# Editing a nanobody against a long-chain-fatty-acid--CoA ligase

The target was a long-chain-fatty-acid--CoA ligase from Pteriomorphia, possibly a single domain of it.

Target sequence: MLCTWKGENVSTTEVANIITTLPFIIDANVYGITVPGHDGRAGMASIILKDNEEMSVEKLNAIYNHLEQKLPKYARPIVLRFERKMRTTGTFKNQKGDLMKEGFDPNIVSDPMYYLSTEAKSYMPLDKESYHHMLQSKL

Starting nanobody, numbered sequentially rather than by an antibody scheme: QVQLVESGGGLVQPGGSLRLSCAASRSIAGMAYVGWYRQAPGKERESVASHYFNGVTNYADSVKGRFTISRDNAKNTVYLQMNSLKPEDTAVYYCTTYSLETWSRSWGQGTQVTVSS

Predicted complex (target, then binder):
């Protein structure tokens, strides 16, 4: 499916496929989000780690480097969300429509989230402090 | 929960130096970043310096070249060396970390720095 991010066509399926080539990732859902106070849309990914994997600074840096190598800048998700497994459902509960509605506000989304930081050359934790800073900066 | 305790603040004349320390209750080696923020009366809290897990550092333009952040993982301590201090640097300085163990940011209580004749 093609989406327009900052005036460029982006295949969400291609981005998701690239993310899932990382050995510690089992699945990825890629979708567009609207950023408050900014025009246009940007990319976001909801990711599920493999069962025996926990998030680490090394994994965040590995995702950053992988996407930098494989995707042009405009196609790289600016936010990553890491969903927990739902034991009672036995399936992914995340659907693109619901994910798009939830966005990336840490006051709304309780899952761990990480933003693309060019300053840190890595994905970095998205919390209330960094969310505020992110909305005030140029995307 | 990570506890952070700042020290080293005080009153200093313009042009002087101070070294702030921040002692952490847990290892800082695996934290996503450690950093210093400051807040002057009537102003928004602003980032001063950051030291990311991969060794990258970043500084506010207003302090670049005068302040240096460092960390000593063996002592679980973060430092801010502040040189050539100006009255504009007067603020409460806060140490902060983000721990992936707790998935949360921690703040110290702050230490006052006053630059005045």
């Amino acid at each position: 499916m093609l989406c327009t991010w900052k005036g460029e066509n982006v295949s969400t399926t291609e981005v998701a496929n690239i993310i899932t080539t990382l050995p510690f990732i089992i699945d990825a859902n890629v979708y567009g989000i609207t950023v408050p106070g900014h025009d246009g849309r940007a990319g976001m990914a909801s990711i599920i780690l493999k069962d025996n994997e926990e998030m680490s600074v090394e994994k965040l840096n590995a995702i950053y480097n992988h996407l930098e190598q494989k995707l042009p800048k405009y196609a790289r998700p600016i936010v990553l969300r890491f969903e927990r497994k739902m034991r009672t459902t036995g399936t992914f509960k995340n659907q693109k429509g619901d994910l798009m509605k939830e966005g990336f506000d840490p006051n709304i989304v309780s899952d761990p989230m990480y933003y693309l930081s060019t300053e840190a050359k890595s994905y970095m934790p998205l919390d209330k402090e960094s969310y505020h800073h992110m909305l005030q900066s140029k995307l | 929960q990570v506890q952070l305790v700042e020290s080293g603040g005080g009153l200093v004349q313009p042009g002087g130096s101070l070294r702030l320390s921040c002692a952490a209750s847990r290892s800082i080696a695996g934290m996503a970043y450690v950093g210093w923020y400051r807040q002057a009366p009537g102003k928004e809290r602003e980032s001063v310096a950051s030291h990311y897990f991969n060794g990258v550092t970043n500084y506010a333009d207003s302090v670049k070249g005068r302040f240096t952040i460092s960390r000593d993982n063996a002592k679980n301590t973060v430092y801010l060396q502040m040189n050539s201090l100006k009255p504009e640097d007067t603020a409460v300085y806060y140490c902060t970390t983000y721990s992936l163990e707790t998935w949360s940011r921690s703040w110290g209580q702050g230490t006052q720095v006053t630059v005045s004749s």

All structures and all rises or falls in binding were computed, and none was checked by experiment.

## 1. p.Tyr98Val

The edit p.Tyr98Val, in the binder's CDR3, was predicted to be very harmful. Tyr98 had rested against the target's Pro125 and Asp127, whereas the valine variant could not be placed on the target with confidence. Aromatic rings pack well against proline, and valine was probably too short to do the same. The starting design remained the template.

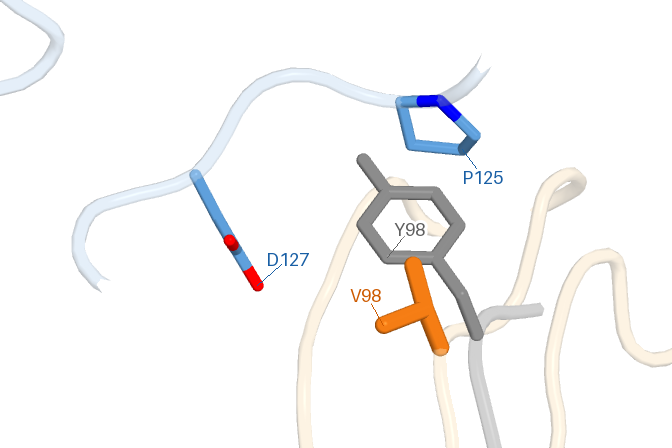
The p.Tyr98Val site beside target Pro125 and Asp127, with the old side chain gray, the new one orange and target residues blue. The close-ups each come from a single predicted structure, whose polar contacts are dashed; the description keeps to bonds found in a majority of the models.

## 2. p.Asn54Ser

Computed binding went down with p.Asn54Ser in CDR2. Serine preserved the asparagine's hydrogen bond to the backbone of target Ala120, but the binder's neighboring Phe53 lost contact with target Asn61 and Ser122. Asparagine may therefore have helped to position the loop, and it was retained.

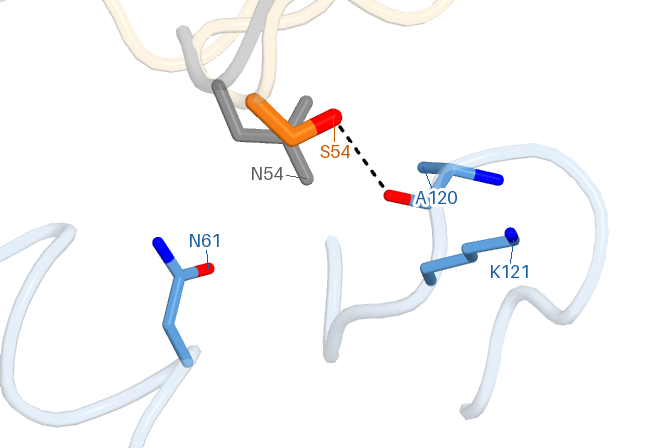
The p.Asn54Ser site with target Asn61, Ala120 and Lys121.

## 3. p.Trp103Tyr

In CDR3, p.Trp103Tyr was predicted to be helpful. Tryptophan had lain against the target's Met55, Pro112 and Tyr114. Tyrosine kept Met55 and Pro112 but gave up Tyr114, and the binder's Tyr33 lost contact with target Met124. These losses did not explain the gain, although a smaller ring may have fitted more comfortably between the methionine and proline. This variant became the template.

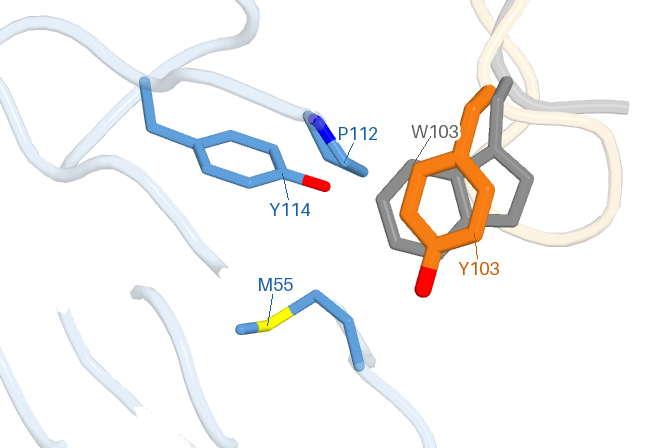
The p.Trp103Tyr site with target Met55, Pro112 and Tyr114.

## 4. p.Tyr52Trp

With p.Tyr52Trp in CDR2, computed binding went down sharply. Tyrosine had covered target Ala120 and Met124, while tryptophan touched only Met124. The binder's Asn58 also lost a hydrogen bond to target Glu119, and its Tyr98 left target Asp127. Binder Tyr37 and Val56 gained contact with target Glu129 and Ala120, respectively, but this did not compensate. The differently shaped ring seemed to disturb the surrounding fit, and the template stood.

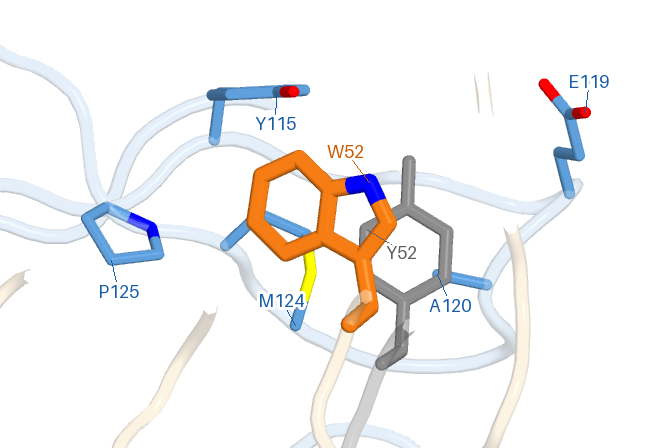
The p.Tyr52Trp site with target Glu119, Ala120, Met124 and Pro125.

## 5. p.Arg105Phe

The CDR3 edit p.Arg105Phe was predicted to do great harm. Arginine had formed a salt bridge with target Asp127 and lain against target Glu129. With phenylalanine, no reliable binding arrangement emerged. An uncharged ring cannot form a salt bridge, which probably made it a poor partner for this acidic patch. Arg105 stayed.

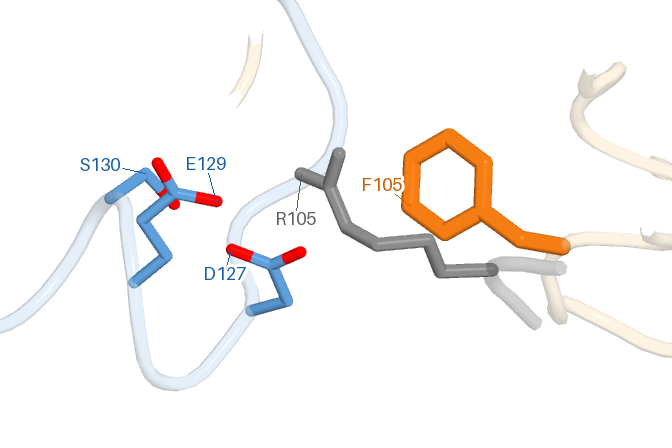
The p.Arg105Phe site with target Asp127, Glu129 and Ser130.

## 6. p.Phe53Leu

Computed binding dropped steeply after p.Phe53Leu in CDR2. The template's phenylalanine had spanned Val57 and Asn61 on a target helix and Ser122 and Met124 on a target strand. The leucine variant's position on the target was uncertain. Although also hydrophobic, leucine apparently could not replace a broad, flat ring, and the edit was discarded.

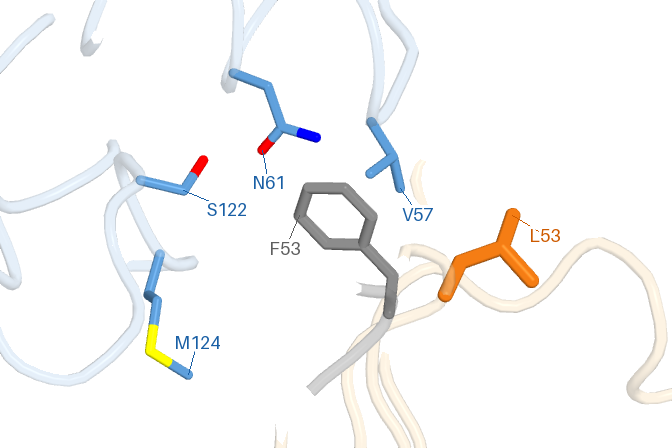
The p.Phe53Leu site with target Val57, Asn61, Ser122 and Met124.

## 7. p.Tyr33Phe

The CDR1 edit p.Tyr33Phe made computed binding go up. Tyrosine had only grazed target Pro125, whereas phenylalanine packed against it. The two differ by just a hydroxyl group, so removing that group plausibly let the ring settle onto the nonpolar proline. The edit joined Tyr103 in the template.

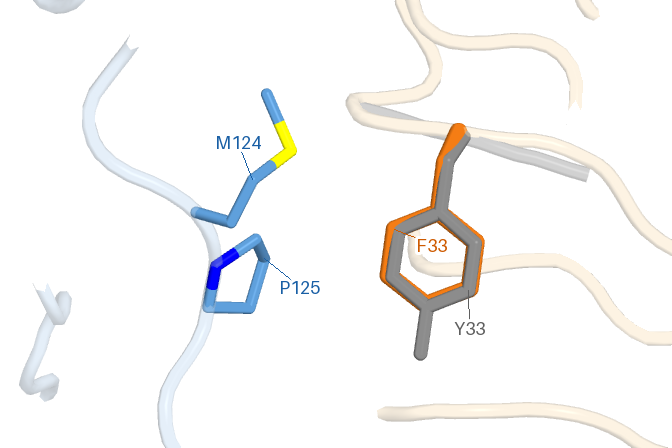
The p.Tyr33Phe site with target Met124 and Pro125.

## 8. p.Leu100Glu

In CDR3, p.Leu100Glu was predicted to be severely harmful. Leucine had nestled among the target's Met55, Ser56, Val57, Leu60 and Tyr114. Glutamate touched only Tyr114, to which it also hydrogen-bonded. That bond was probably poor repayment for the lost packing and for placing a charge on a mostly hydrophobic surface. The template kept its leucine.

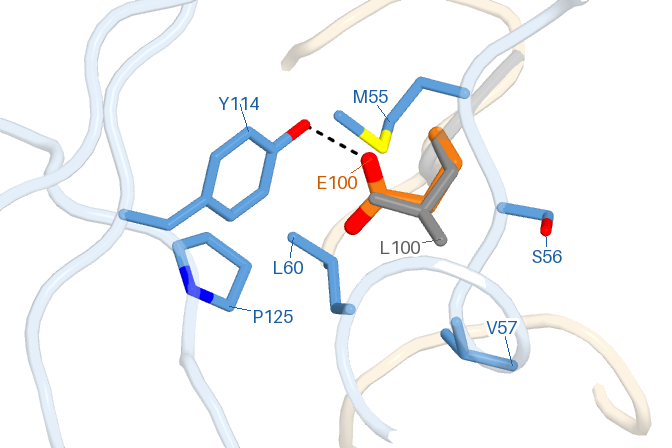
The p.Leu100Glu site with target Met55, Ser56, Val57, Leu60 and Tyr114.

## 9. p.Tyr52Leu

A large fall in computed binding followed p.Tyr52Leu. Like tyrosine, leucine touched target Ala120 and Met124, so the direct contacts did not account for the result. Nearby, target Met124 gained contact with binder Phe33 but lost binder Phe53, and binder Asn58 lost its hydrogen bond to target Glu119. Tryptophan had broken the same bond, suggesting that tyrosine's particular shape supported the rest of CDR2. The edit was not kept.

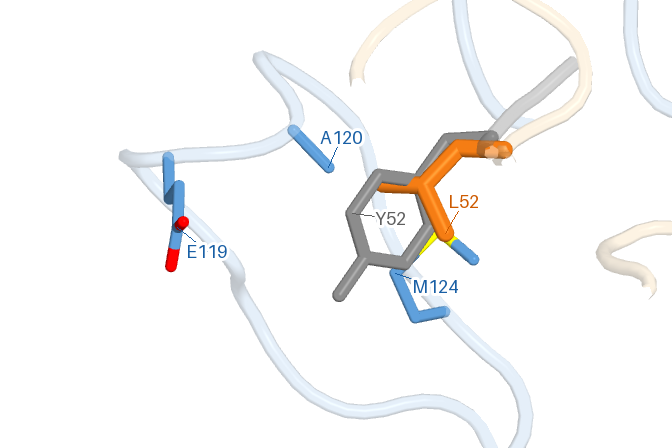
The p.Tyr52Leu site with target Glu119, Ala120 and Met124.

## 10. p.Ala32Phe

The edit p.Ala32Phe, in CDR1, was predicted to be highly harmful. Alanine had touched only target Pro125, while phenylalanine also reached target Val57, Leu60 and Met124. The wider contact did not itself explain the loss. Those added residues already served the binder's Phe53 or Leu100, so another ring may have crowded an occupied space. Alanine remained in the template.

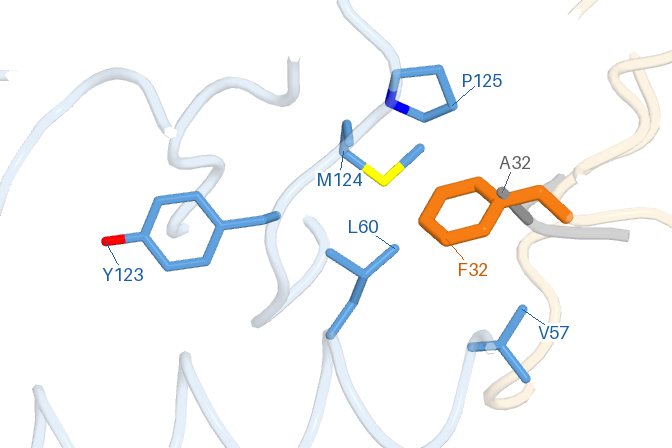
The p.Ala32Phe site with target Val57, Leu60, Met124 and Pro125.

## 11. p.Arg105Tyr

Computed binding went far down with p.Arg105Tyr. Where arginine had paired with target Asp127 and touched target Glu129, tyrosine left the binder without a dependable placement. Its hydroxyl can hydrogen-bond to a carboxylate, but like phenylalanine it lacks the positive charge that this patch appeared to favor. The template was unchanged.

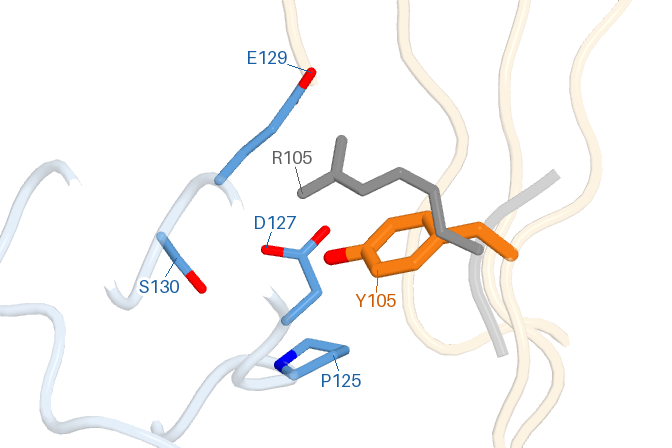
The p.Arg105Tyr site with target Pro125, Asp127, Glu129 and Ser130.

## 12. p.Phe53Met

For p.Phe53Met, the prediction was one of substantial harm. Methionine held on to target Val57 but lost the ring's contacts with target Asn61, Ser122 and Met124. Together with the leucine result, this suggested that hydrophobicity alone was insufficient and that a rigid ring was needed to bridge helix and strand. The variant was set aside.

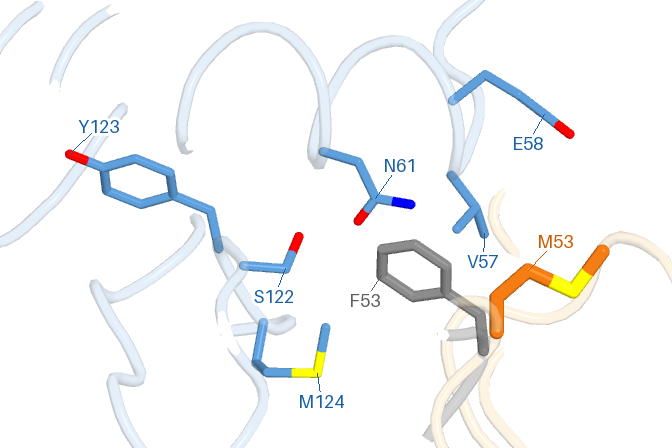
The p.Phe53Met site with target Val57, Asn61, Ser122 and Met124.

## 13. p.Phe53Tyr

With p.Phe53Tyr, computed binding went up. Tyrosine preserved the packing against target Val57, Asn61, Ser122 and Met124 and extended it to Leu60. It also hydrogen-bonded to Ser122 and to the backbone of Asn61. A hydroxyl had been dispensable at binder position 33, but here it found polar partners, which probably explained the gain. This variant became the template.

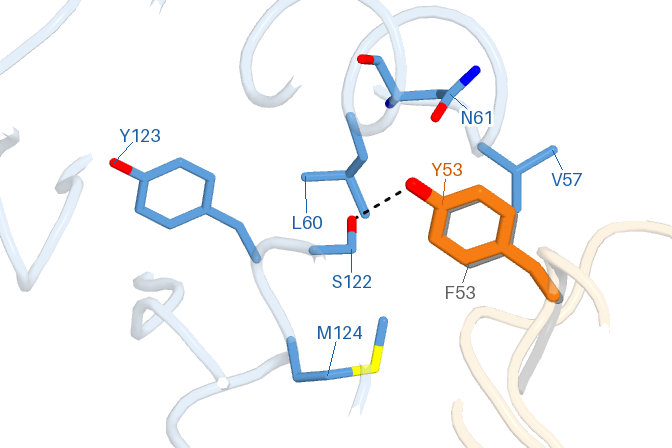
The p.Phe53Tyr site with target Val57, Leu60, Asn61, Ser122 and Met124.

## 14. p.Arg105Lys

The edit p.Arg105Lys was predicted to be harmful. Lysine formed a salt bridge with target Glu129 in place of arginine's bridge to target Asp127. Elsewhere, binder Tyr37 gained a hydrogen bond to target Glu129, binder Tyr103 gained one to the backbone of target Met113, and binder Val56 met target Lys121. However, binder Phe33 left target Pro125, and binder Leu100 and Tyr103 both left target Met55.

Keeping the charge seemed to soften the loss compared with the aromatic replacements, but arginine's longer reach and broader tip probably suited the site better. Arg105 was retained.

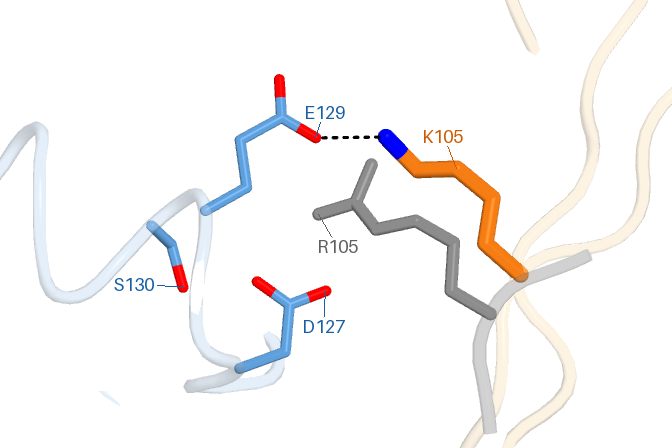
The p.Arg105Lys site with target Asp127, Glu129 and Ser130.

## 15. p.Tyr53Val

Computed binding went down heavily with p.Tyr53Val. Valine touched only target Val57, giving up tyrosine's hydrogen bonds and the rest of its packing. Binder Asn54 also lost a hydrogen bond to the backbone of target Lys121, and binder Asn58 lost its bond to target Glu119. The ring thus appeared to anchor much of CDR2, and it stayed in the template.

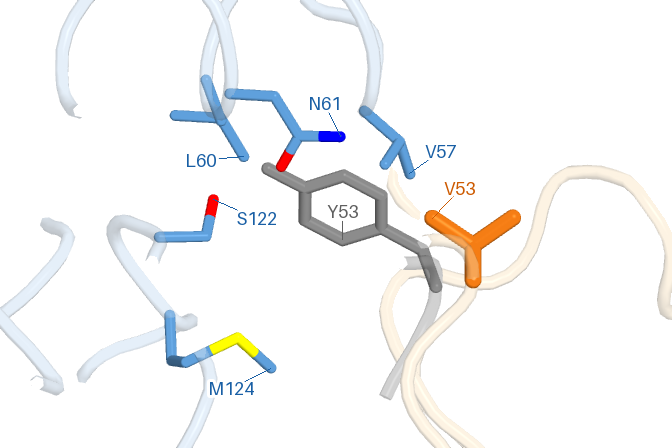
The p.Tyr53Val site with target Val57, Leu60, Asn61, Ser122 and Met124.

## 16. p.Tyr103Asp

In CDR3, p.Tyr103Asp was predicted to be harmful. Aspartate still touched target Pro112 but lost tyrosine's contact with target Met55. A short, charged side chain was probably ill suited to these nonpolar partners. Since tyrosine had also outperformed tryptophan, a medium-sized ring seemed the best fit, and Tyr103 was kept.

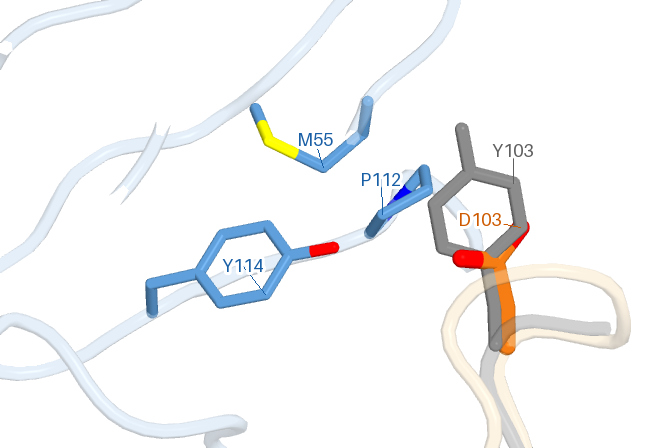
The p.Tyr103Asp site with target Met55, Pro112 and Tyr114.

## 17. p.Tyr52Ser

The edit p.Tyr52Ser sent computed binding steeply down. Tyrosine had packed against target Ala120 and Met124, while the serine variant yielded no trustworthy complex. Serine offered a hydroxyl without the ring. As tryptophan and leucine had also fared badly, the position seemed to need tyrosine's size and shape. The template stood.

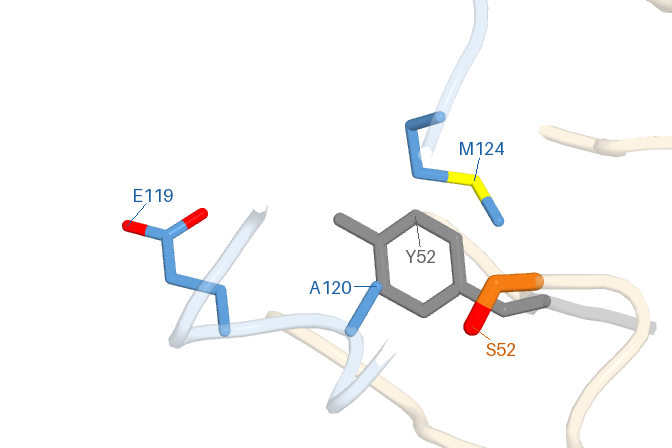
The p.Tyr52Ser variant overlaid on the template's pose, with target Glu119, Ala120 and Met124.

## The best design and what the target favored

The best design was variant 13, which combined p.Trp103Tyr, p.Tyr33Phe and p.Phe53Tyr. Its predicted binding was far better than that of the starting nanobody, and its interface was modelled with confidence.

Final sequence: QVQLVESGGGLVQPGGSLRLSCAASRSIAGMAFVGWYRQAPGKERESVASHYYNGVTNYADSVKGRFTISRDNAKNTVYLQMNSLKPEDTAVYYCTTYSLETYSRSWGQGTQVTVSS

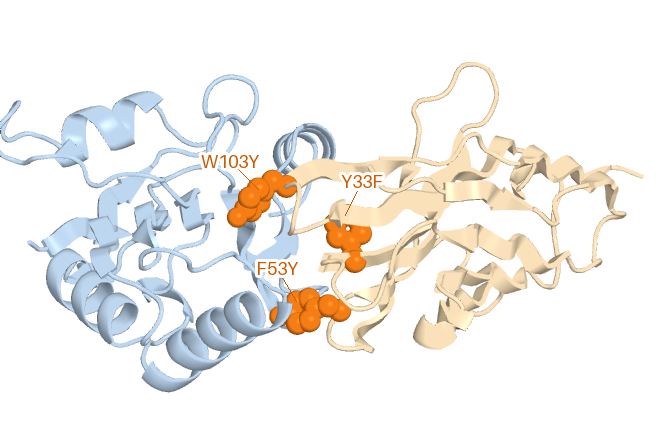
The whole final complex, with the target pale blue, the binder pale orange and side chains that differ from the start shown as orange spheres.

In CDR2, the predictions favored tyrosine at binder position 53, bridging the target's Val57, Leu60 and Asn61 to its Ser122 and Met124 through packing and hydrogen bonds. They also favored binder Tyr52 over target Ala120 and Met124, and binder Asn54 along the backbone of target Ala120 and Lys121. Around target Pro125, they preferred a small residue at binder position 32, phenylalanine at 33 and tyrosine at 98.

In CDR3, the predictions favored hydrophobic Leu100 against the target patch of Met55, Val57, Leu60 and Tyr114, and Tyr103 against target Met55 and Pro112. At the target's acidic Asp127 and Glu129, they preferred arginine at binder position 105. The binder's framework residues Tyr37 and Trp107 also touched target Glu129, but were never varied.

The predictions argued against acidic side chains at binder positions 100 and 103, extra bulk at 32, loss of the ring at 53 or 98, reshaping Tyr52, and loss of the positive charge at 105. Overall, they favored modest adjustments to existing aromatic rings, with a hydroxyl added where the target offered partners for it.